Target, putative protein PTGES3L from Boreoeutheria (possibly a single domain): MERQPARTLWYDRPKYVFMEFCVEDSTDVSVLIEDHRVVFSCRNGDGVELYNEIEFYAKVNSKDSQDKRSGRSITCFVRKWKEKVAWPRLTKEDIKPVWLSVDFDNWRDWEGDDEVELAQVEHYAEDDSDS

Starting minibinder, 66 residues: NEEEYKLIEEIEDLKEMIAAIRKVLAELAGDNSEEGRKYKKMFKRRLARLERMLKKKEEELKKLQQ

The predicted pose of the binder on its target:
């Protein structure tokens, strides 16, 4: 029987990749962050075993990475080995699992200081039909 | 010539990221759901930013190699 994955959200910043395993009332939580992958398992509030194994897009610094648990989820703060590299996806494989999505509420454009400033100007000028 | 090698590595990294995002966008081309449209918009924006960074860094490398 295939183990069920937890719904997972992600986004990145210059120094970190942020992940959230969306599991309420979890028990038996295990998070193993390694330089090239993370392995997550737990039991949800209904007693169902959840399991995720994710190979990262690029190397991370597992020693500087951590996880934090709340009643609503488990969040991983994964330190990028190479800073300021914009990850095109969370995973090494070019296949997006159905349970993995970008955290749209926390996504920010940060690539290049000049590009960030230009993007802010474009944002404020959206749907501007005046000359 | 540490500056030159660092810049070459950055350019190669950018090319890899750009190629990966283009593949993601190609796989999403037929996904017209609201979530799929948000995903495409977000990665199209990141793609555009990375392409501008690549062009800038290639120009910088050319100047260093004069």
């Amino acid at each position: 029987m295939e183990r069920q994955p937890a719904r997972t959200l992600w986004y990145d910043r210059p120094k970190y990749v942020f992940m959230e395993f969306c599991v309420e009332d979890s028990t038996d939580v295990s998070v193993l962050i390694e330089d090239h992958r993370v392995v997550f398992s737990c039991r949800n509030g209904d007693g169902v075993e959840l399991y995720n194994e994710i190979e990262f897009y690029a190397k991370v610094n597992s020693k500087d990475s951590q996880d934090k648990r709340s009643g609503r989820s488990i969040t991983c703060f994964v330190r990028k080995w190479k800073e300021k590299v914009a990850w095109p996806r969370l995973t090494k494989e070019d296949i997006k699992p159905v349970w993995l999505s970008v955290d749209f509420d926390n996504w920010r454009d940060w690539e290049g200081d000049d590009e960030v400033e230009l993007a802010q100007v474009e944002h404020y000028a959206e749907d501007d039909s005046d000359s | 010539n540490e500056e030159e090698y660092k810049l070459i590595e950055e350019i190669e990294d950018l090319k890899e990221m750009i190629a990966a995002i283009r593949k993601v966008l190609a796989e999403l081309a037929g996904d017209n759901s609201e979530e799929g449209r948000k995903y495409k918009k977000m990665f199209k924006r990141r793609l555009a930013r990375l392409e501008r960074m690549l062009k800038k860094k290639e120009e910088e490398l050319k100047k260093l190699q004069q």

The site consisted mostly of target loops, with some strand residues. Binder helix 1 lay along the target's Lys82, Val85, Ala86 and Pro88. Helix 2 covered a hydrophobic patch formed by target Val102, Phe104 and Trp107, and its arginines paired with the target's acidic Asp12, Asp109 and Glu111.

All structures and outcomes here were computed, not measured. Every mutation was made in the binder, and each variant was compared with its parent, the best design up to that point.

## Variant 1

Following Glu9→Gln/Arg49→Leu, the binder was predicted to bind less tightly. In the parent, Glu9 formed a salt bridge with target Lys82, while Arg49 formed one with target Glu111 and hydrogen-bonded to its backbone. Neither replacement carried a charge, a plausible cost, but the variant could not be placed reliably on the target.

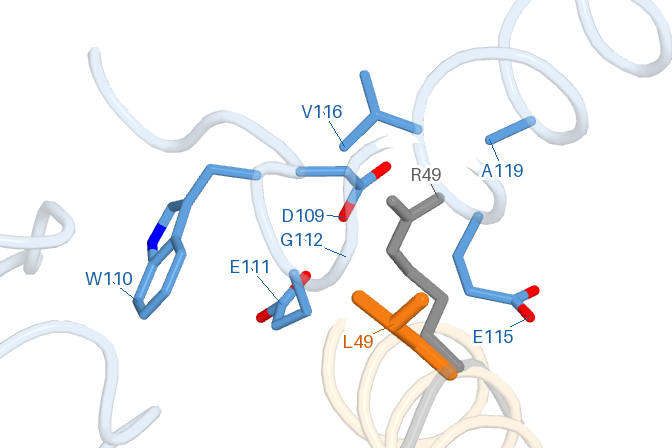
Arg49→Leu overlaid on the parent's pose near target Asp109, Trp110 and Glu111, with the old side chain gray, the new one orange and target residues blue. In every panel, a dashed line is a polar contact in that particular model; a bond that most other predictions lack is treated as absent in the text.

## Variant 2

With Ala20→Leu/Met42→Ile, predicted target engagement was greatly reduced. Ala20 had rested against target Pro88, and Met42 had spread across target Val102, Phe104 and Trp107. Leucine may have crowded the proline, or branched isoleucine may have fitted less well than flexible methionine; no dependable pose emerged to distinguish these.

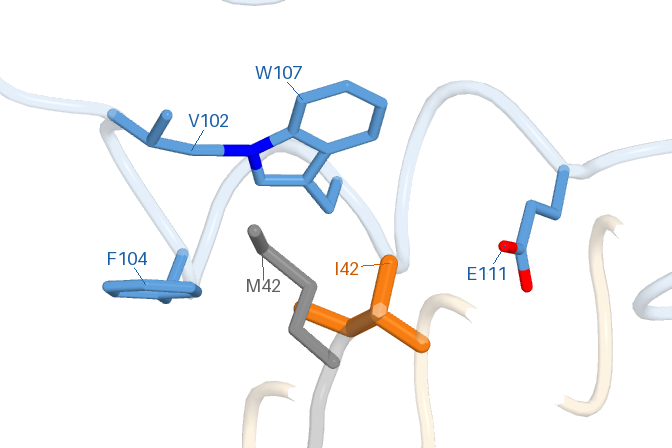
Met42→Ile with target Val102, Phe104 and Trp107.

## Variant 3

Asp13→Glu/Ala20→Leu seemed to hurt predicted binding. Glutamate kept the charge that Asp13 had offered target Lys82, but the placement was uncertain. Both variants carrying Leu20 had now lost ground, hinting at limited room beside target Pro88.

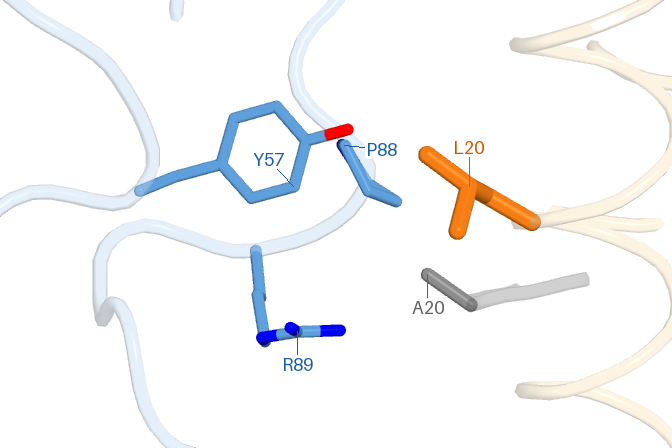
Ala20→Leu with target Tyr57, Pro88 and Arg89.

## Variant 4

When Ile21→Met/Arg45→Tyr was introduced, the computed verdict was impairment. Ile21 had touched target Pro88, and Arg45 had formed a salt bridge with target Asp109. The variant traded away a branched side chain and a charge, but without a trustworthy pose neither could be blamed.

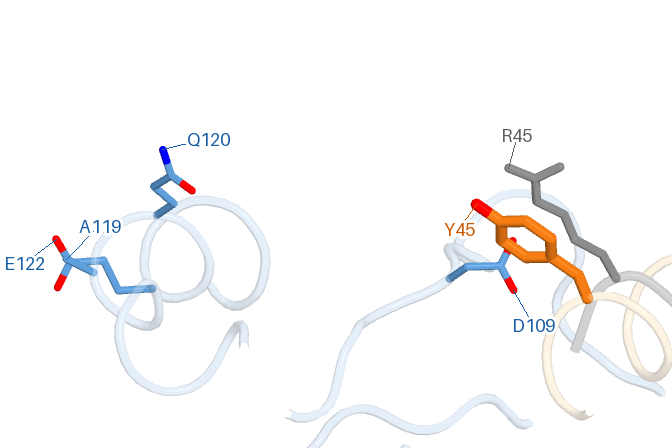
Arg45→Tyr with target Asp109, Ala119, Gln120 and Glu122.

## Variant 5

The predicted outcome of Arg46→Lys/Lys56→Gly was a loss of binding, with no well-defined pose. Arg46 had bridged target Asp12 and Glu111, lain against Ala86 and Trp107, and hydrogen-bonded to the Trp87 backbone. Lysine lacks the flat, multi-donor guanidinium group suited to such a network. Binder Lys56 had no stable target contact, though glycine could have weakened its helix.

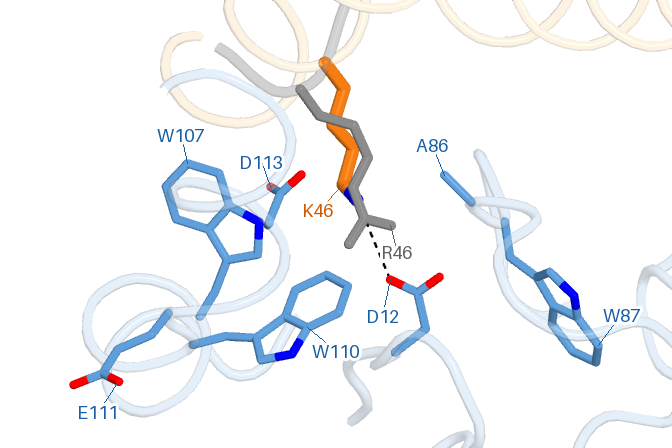
Arg46→Lys with target Asp12, Trp87, Trp107 and Glu111.

## Variant 6

After Glu27→Phe/Arg45→Phe, weaker binding was expected. Glu27 had sat near the like-charged target Asp94, but any relief from removing that charge was not enough. A ring again replaced the arginine paired with target Asp109, and the binder's position was again unresolved.

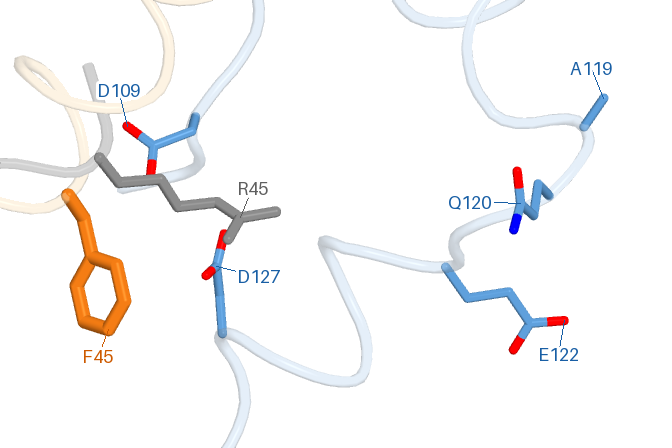
Arg45→Phe with target Asp109, Ala119, Gln120 and Glu122.

## Variant 7

With Asp13→Thr/Ile21→Phe, predicted engagement improved. Thr13 replaced the salt bridge to target Lys82 with a hydrogen bond. Where Ile21 had reached only target Pro88, Phe21 also covered Ala86 and Trp87, suggesting that a broad ring suited this loop, though the mutations were not tested separately.

Binder Arg46 moved its backbone hydrogen bond from target Trp87 to Arg108, and binder Phe43 lost contact with Pro88. This variant became the parent.

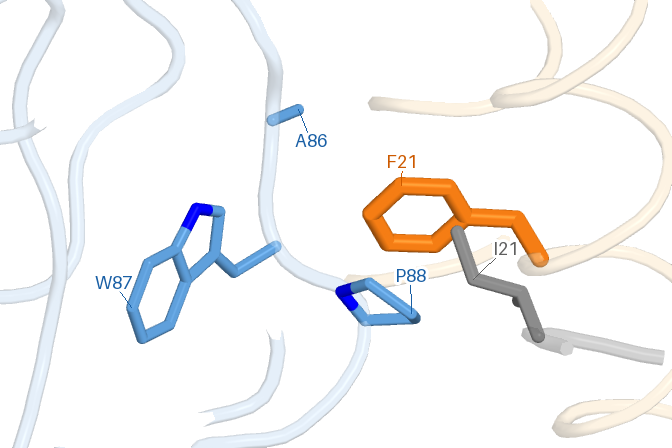
Ile21→Phe with target Ala86, Trp87 and Pro88.

## Variant 8

Glu16→Tyr/Phe43→Tyr appeared to hurt predicted binding badly. Glu16 had made no lasting target contact, while Phe43 had leaned on target Trp107. The variant gave no credible pose, so contacts could not explain the drop.

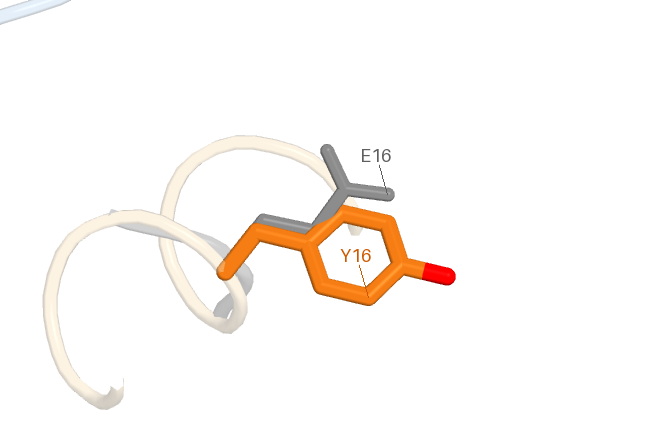
Glu16→Tyr overlaid on the parent's pose, with no target residue close enough to draw.

## Variant 9

For Glu35→Trp/Met42→Trp, the computed verdict was severe impairment. Both original residues had touched target Phe104, and Met42 had also met Trp107. Two bulky indoles may have overfilled this patch, although the complex was too uncertain to show a clash.

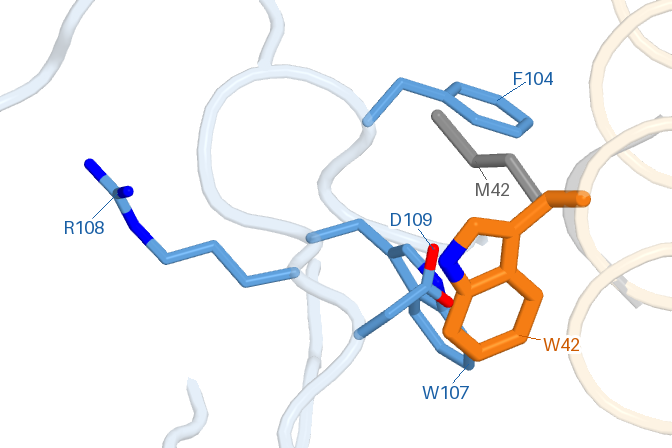
Met42→Trp overlaid on the parent's pose near target Phe104 and Trp107.

## Variant 10

Met17→Leu/Lys38→Asp produced a large predicted loss of binding. Met17 had spanned target Val85 and Ala86, whereas the shorter Leu17 reached only Val85. Asp38 still touched target Phe104, as Lys38 had, but offered less aliphatic surface and brought a negative charge toward a largely acidic region. Either change could have mattered.

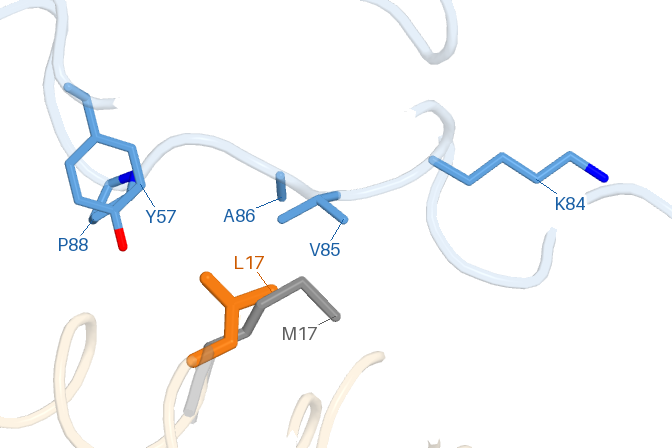
Met17→Leu with target Val85, Ala86 and Pro88.

## Variant 11

Following Phe21→Leu/Arg46→Gln, the binder was predicted to bind far less tightly and had no reliable placement. Leucine removed the ring covering target Ala86, Trp87 and Pro88. Glutamine could not reproduce Arg46's salt bridges with target Asp12 and Glu111. Two well-connected side chains went at once, leaving their shares unclear.

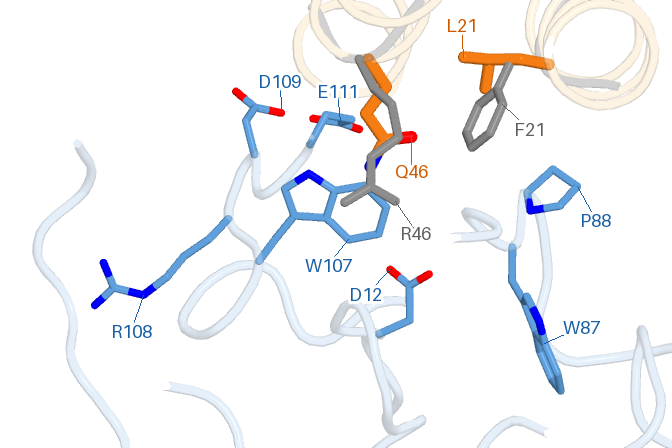
Phe21→Leu/Arg46→Gln overlaid on the parent's pose near target Asp12, Trp87, Pro88, Trp107 and Glu111.

## Variant 12

With Phe43→Tyr/Leu50→Phe, predicted engagement improved greatly. Tyr43 kept the contact with target Trp107, added one with Pro88 and hydrogen-bonded to that proline's backbone. Leu50 had lain against target Glu111; Phe50 instead met Ala86 and Trp110, more natural partners for a hydrophobic side chain. Binder Arg46 lost Ala86 and Glu111 but gained a hydrogen bond to the target Asp12 backbone.

Tyr43 had also been present in the much weaker variant 8, so its value could not be separated from its accompanying mutation. This pair was carried forward.

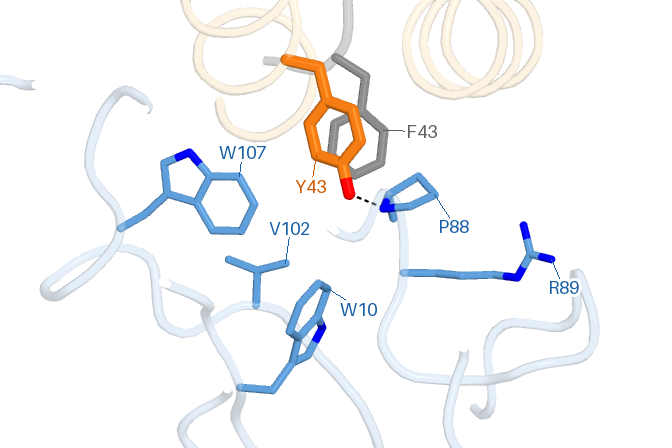
Phe43→Tyr with target Pro88, Val102 and Trp107.

## Variant 13

Glu16→Tyr/Ala26→Glu looked very damaging to predicted binding. Tyr16 gained a hydrogen bond to target Tyr57, while position 26 stayed out of steady contact. Binder Arg46 regained its salt bridge with target Glu111 but lost its hydrogen bonds to the Asp12 and Arg108 backbones, and binder Phe50 left Trp110. The new bond apparently did not compensate, and Tyr16 had now featured in two large losses.

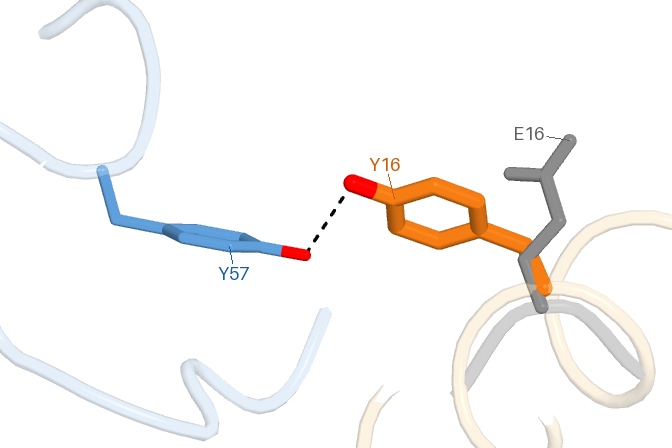
Glu16→Tyr with target Tyr57.

## Variant 14

When Arg45→Leu/Glu51→Asp was introduced, the computed verdict was improvement. Leu45 gave up the salt bridge with target Asp109 and settled against Trp107, while binder Arg49 took over the pairing with Asp109. Contacts between binder Glu35 and target Phe104, and between binder Tyr43 and target Trp107, lapsed.

Position 51 had no steady target contact before or after, making Leu45 the likelier contributor. A compact hydrophobe may have suited this spot better than the rings tried in an earlier parent. Both mutations were kept.

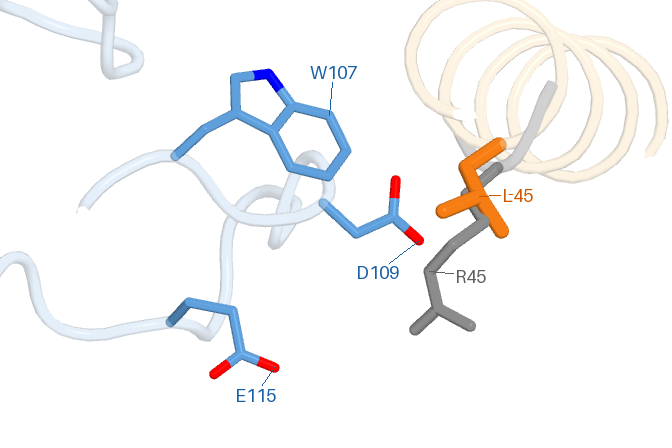
Arg45→Leu with target Trp107 and Asp109.

## Variant 15

The predicted result of Glu27→Val/Arg49→Gln was a steep loss of binding. Val27 only grazed target Asp94. Arg49 had paired with target Asp109, lain along Trp110 and hydrogen-bonded to its backbone, but Gln49 merely brushed that loop. The binder shifted, its Thr13, Val24 and Leu45 lost their partners, and its Arg46 came near the like-charged target Arg13. Arg49 may have been anchoring the pose.

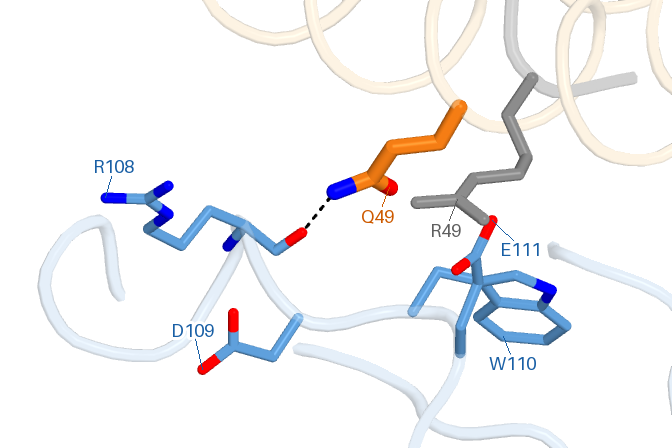
Arg49→Gln with target Asp109, Trp110 and Glu111.

## Variant 16

After Glu27→Arg/Phe50→Tyr, much weaker binding was expected. Arg27 could in principle have paired with target Asp94, but no convincing complex formed in the prediction. Phe50 had sat against target Ala86 and Trp110, where an added hydroxyl might have been hard to accommodate.

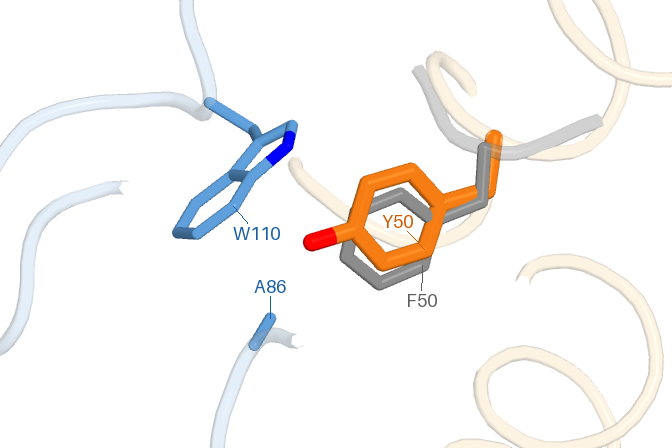
Phe50→Tyr overlaid on the parent's pose near target Ala86 and Trp110.

## Variant 17

With Glu27→Asp/Tyr39→Asn, predicted engagement was reduced. Asp27 remained near target Asp94, preserving the like-charge pairing. Tyr39 had covered target Lys96, Val102 and Phe104 and hydrogen-bonded to the Val102 backbone; the small Asn39 retained only Phe104, a likely cost. Binder Glu35 regained Phe104, while binder Val24 lost Pro88.

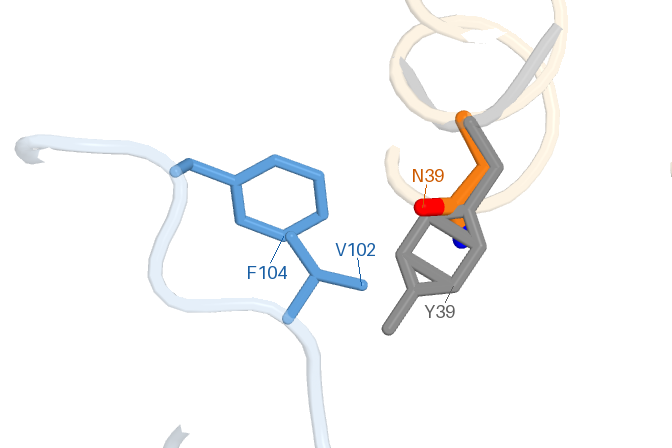
Tyr39→Asn with target Val102 and Phe104, the parent overlaid on the new pose.

## Variant 18

Phe21→Tyr/Tyr43→Leu seemed neutral for predicted binding. Tyr21 kept the ring's contacts and added a hydrogen bond to the target Trp87 backbone. Leu43 gave up the hydrogen bond to target Pro88 but touched both Pro88 and Trp107.

The pose moved, bringing binder Glu27 into a salt bridge with target Arg89, while binder Glu35 and Tyr39 lost target Lys96, and Tyr39 lost its bond to Val102. Gains and losses apparently balanced, and the parent was retained.

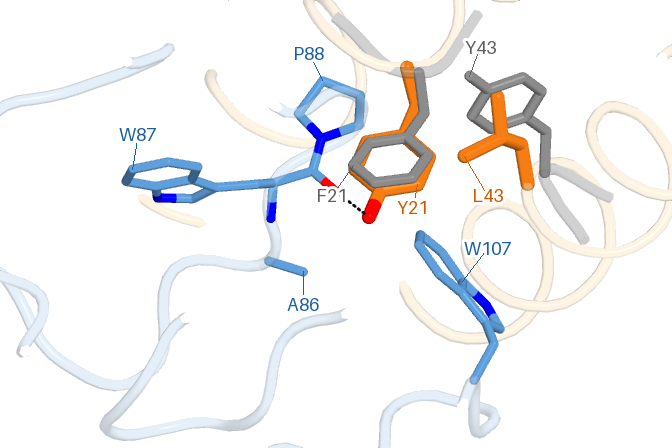
Phe21→Tyr/Tyr43→Leu with target Ala86, Trp87, Pro88 and Trp107.

## Variant 19

For Met42→His/Arg49→Lys, the computed verdict was major impairment. His42 kept target Phe104 and Trp107 but lost Val102. Lys49 still touched target Trp110, without arginine's backbone hydrogen bond or Asp109 salt bridge, suggesting that charge alone was insufficient there. Binder Thr13, Val24 and Leu45 also lost their contacts.

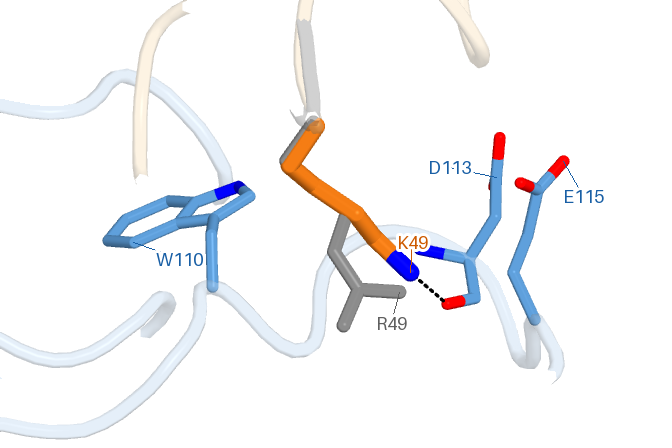
Arg49→Lys with target Trp110, Asp113 and Glu115, the parent overlaid on the new pose.

## The best design

Variant 14 was the best overall, carrying Asp13→Thr/Ile21→Phe/Phe43→Tyr/Arg45→Leu/Leu50→Phe/Glu51→Asp. Its interface was modelled with confidence, and its predicted binding was far better than that of the starting design.

Final sequence: NEEEYKLIEEIETLKEMIAAFRKVLAELAGDNSEEGRKYKKMYKLRLARFDRMLKKKEEELKKLQQ

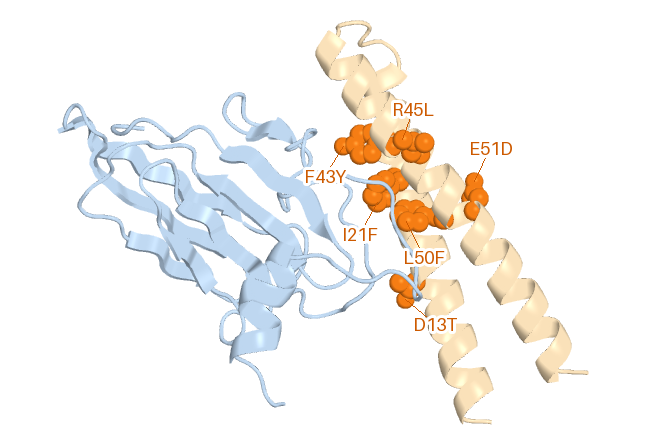
The whole final complex, with the target pale blue, the binder pale orange and side chains differing from the start as orange spheres.

## What this target wants from a binder

Because mutations came in pairs, individual preferences remained inferences. On binder helix 1, the predictions favored an aromatic ring at 21 over target Ala86, Trp87 and Pro88, flanked by a long Met17, a small Ala20 and Val24. Neutral Thr13 sufficed opposite target Lys82.

On helix 2, they favored Tyr39 and flexible Met42 across the target's Val102, Phe104 and Trp107 patch, Leu45 against Trp107, and Phe50 against Ala86 and Trp110. Tyr43 offered a hydrogen bond to the target Pro88 backbone, though leucine was tolerated alongside Tyr21. Binder positions 46 and 49 appeared to need arginine, which combined salt bridges to target Asp12 and Asp109 with backbone hydrogen bonds and contact with tryptophans.

The predictions argued against replacing either arginine, even with lysine, or replacing Met42. They also disfavored variants with Tyr16, Leu20, Asp38, Asn39, Tyr50 or a ring at 45. Binder Glu27 looked like an easy fix beside target Asp94, yet every variant that changed it was predicted to bind less well.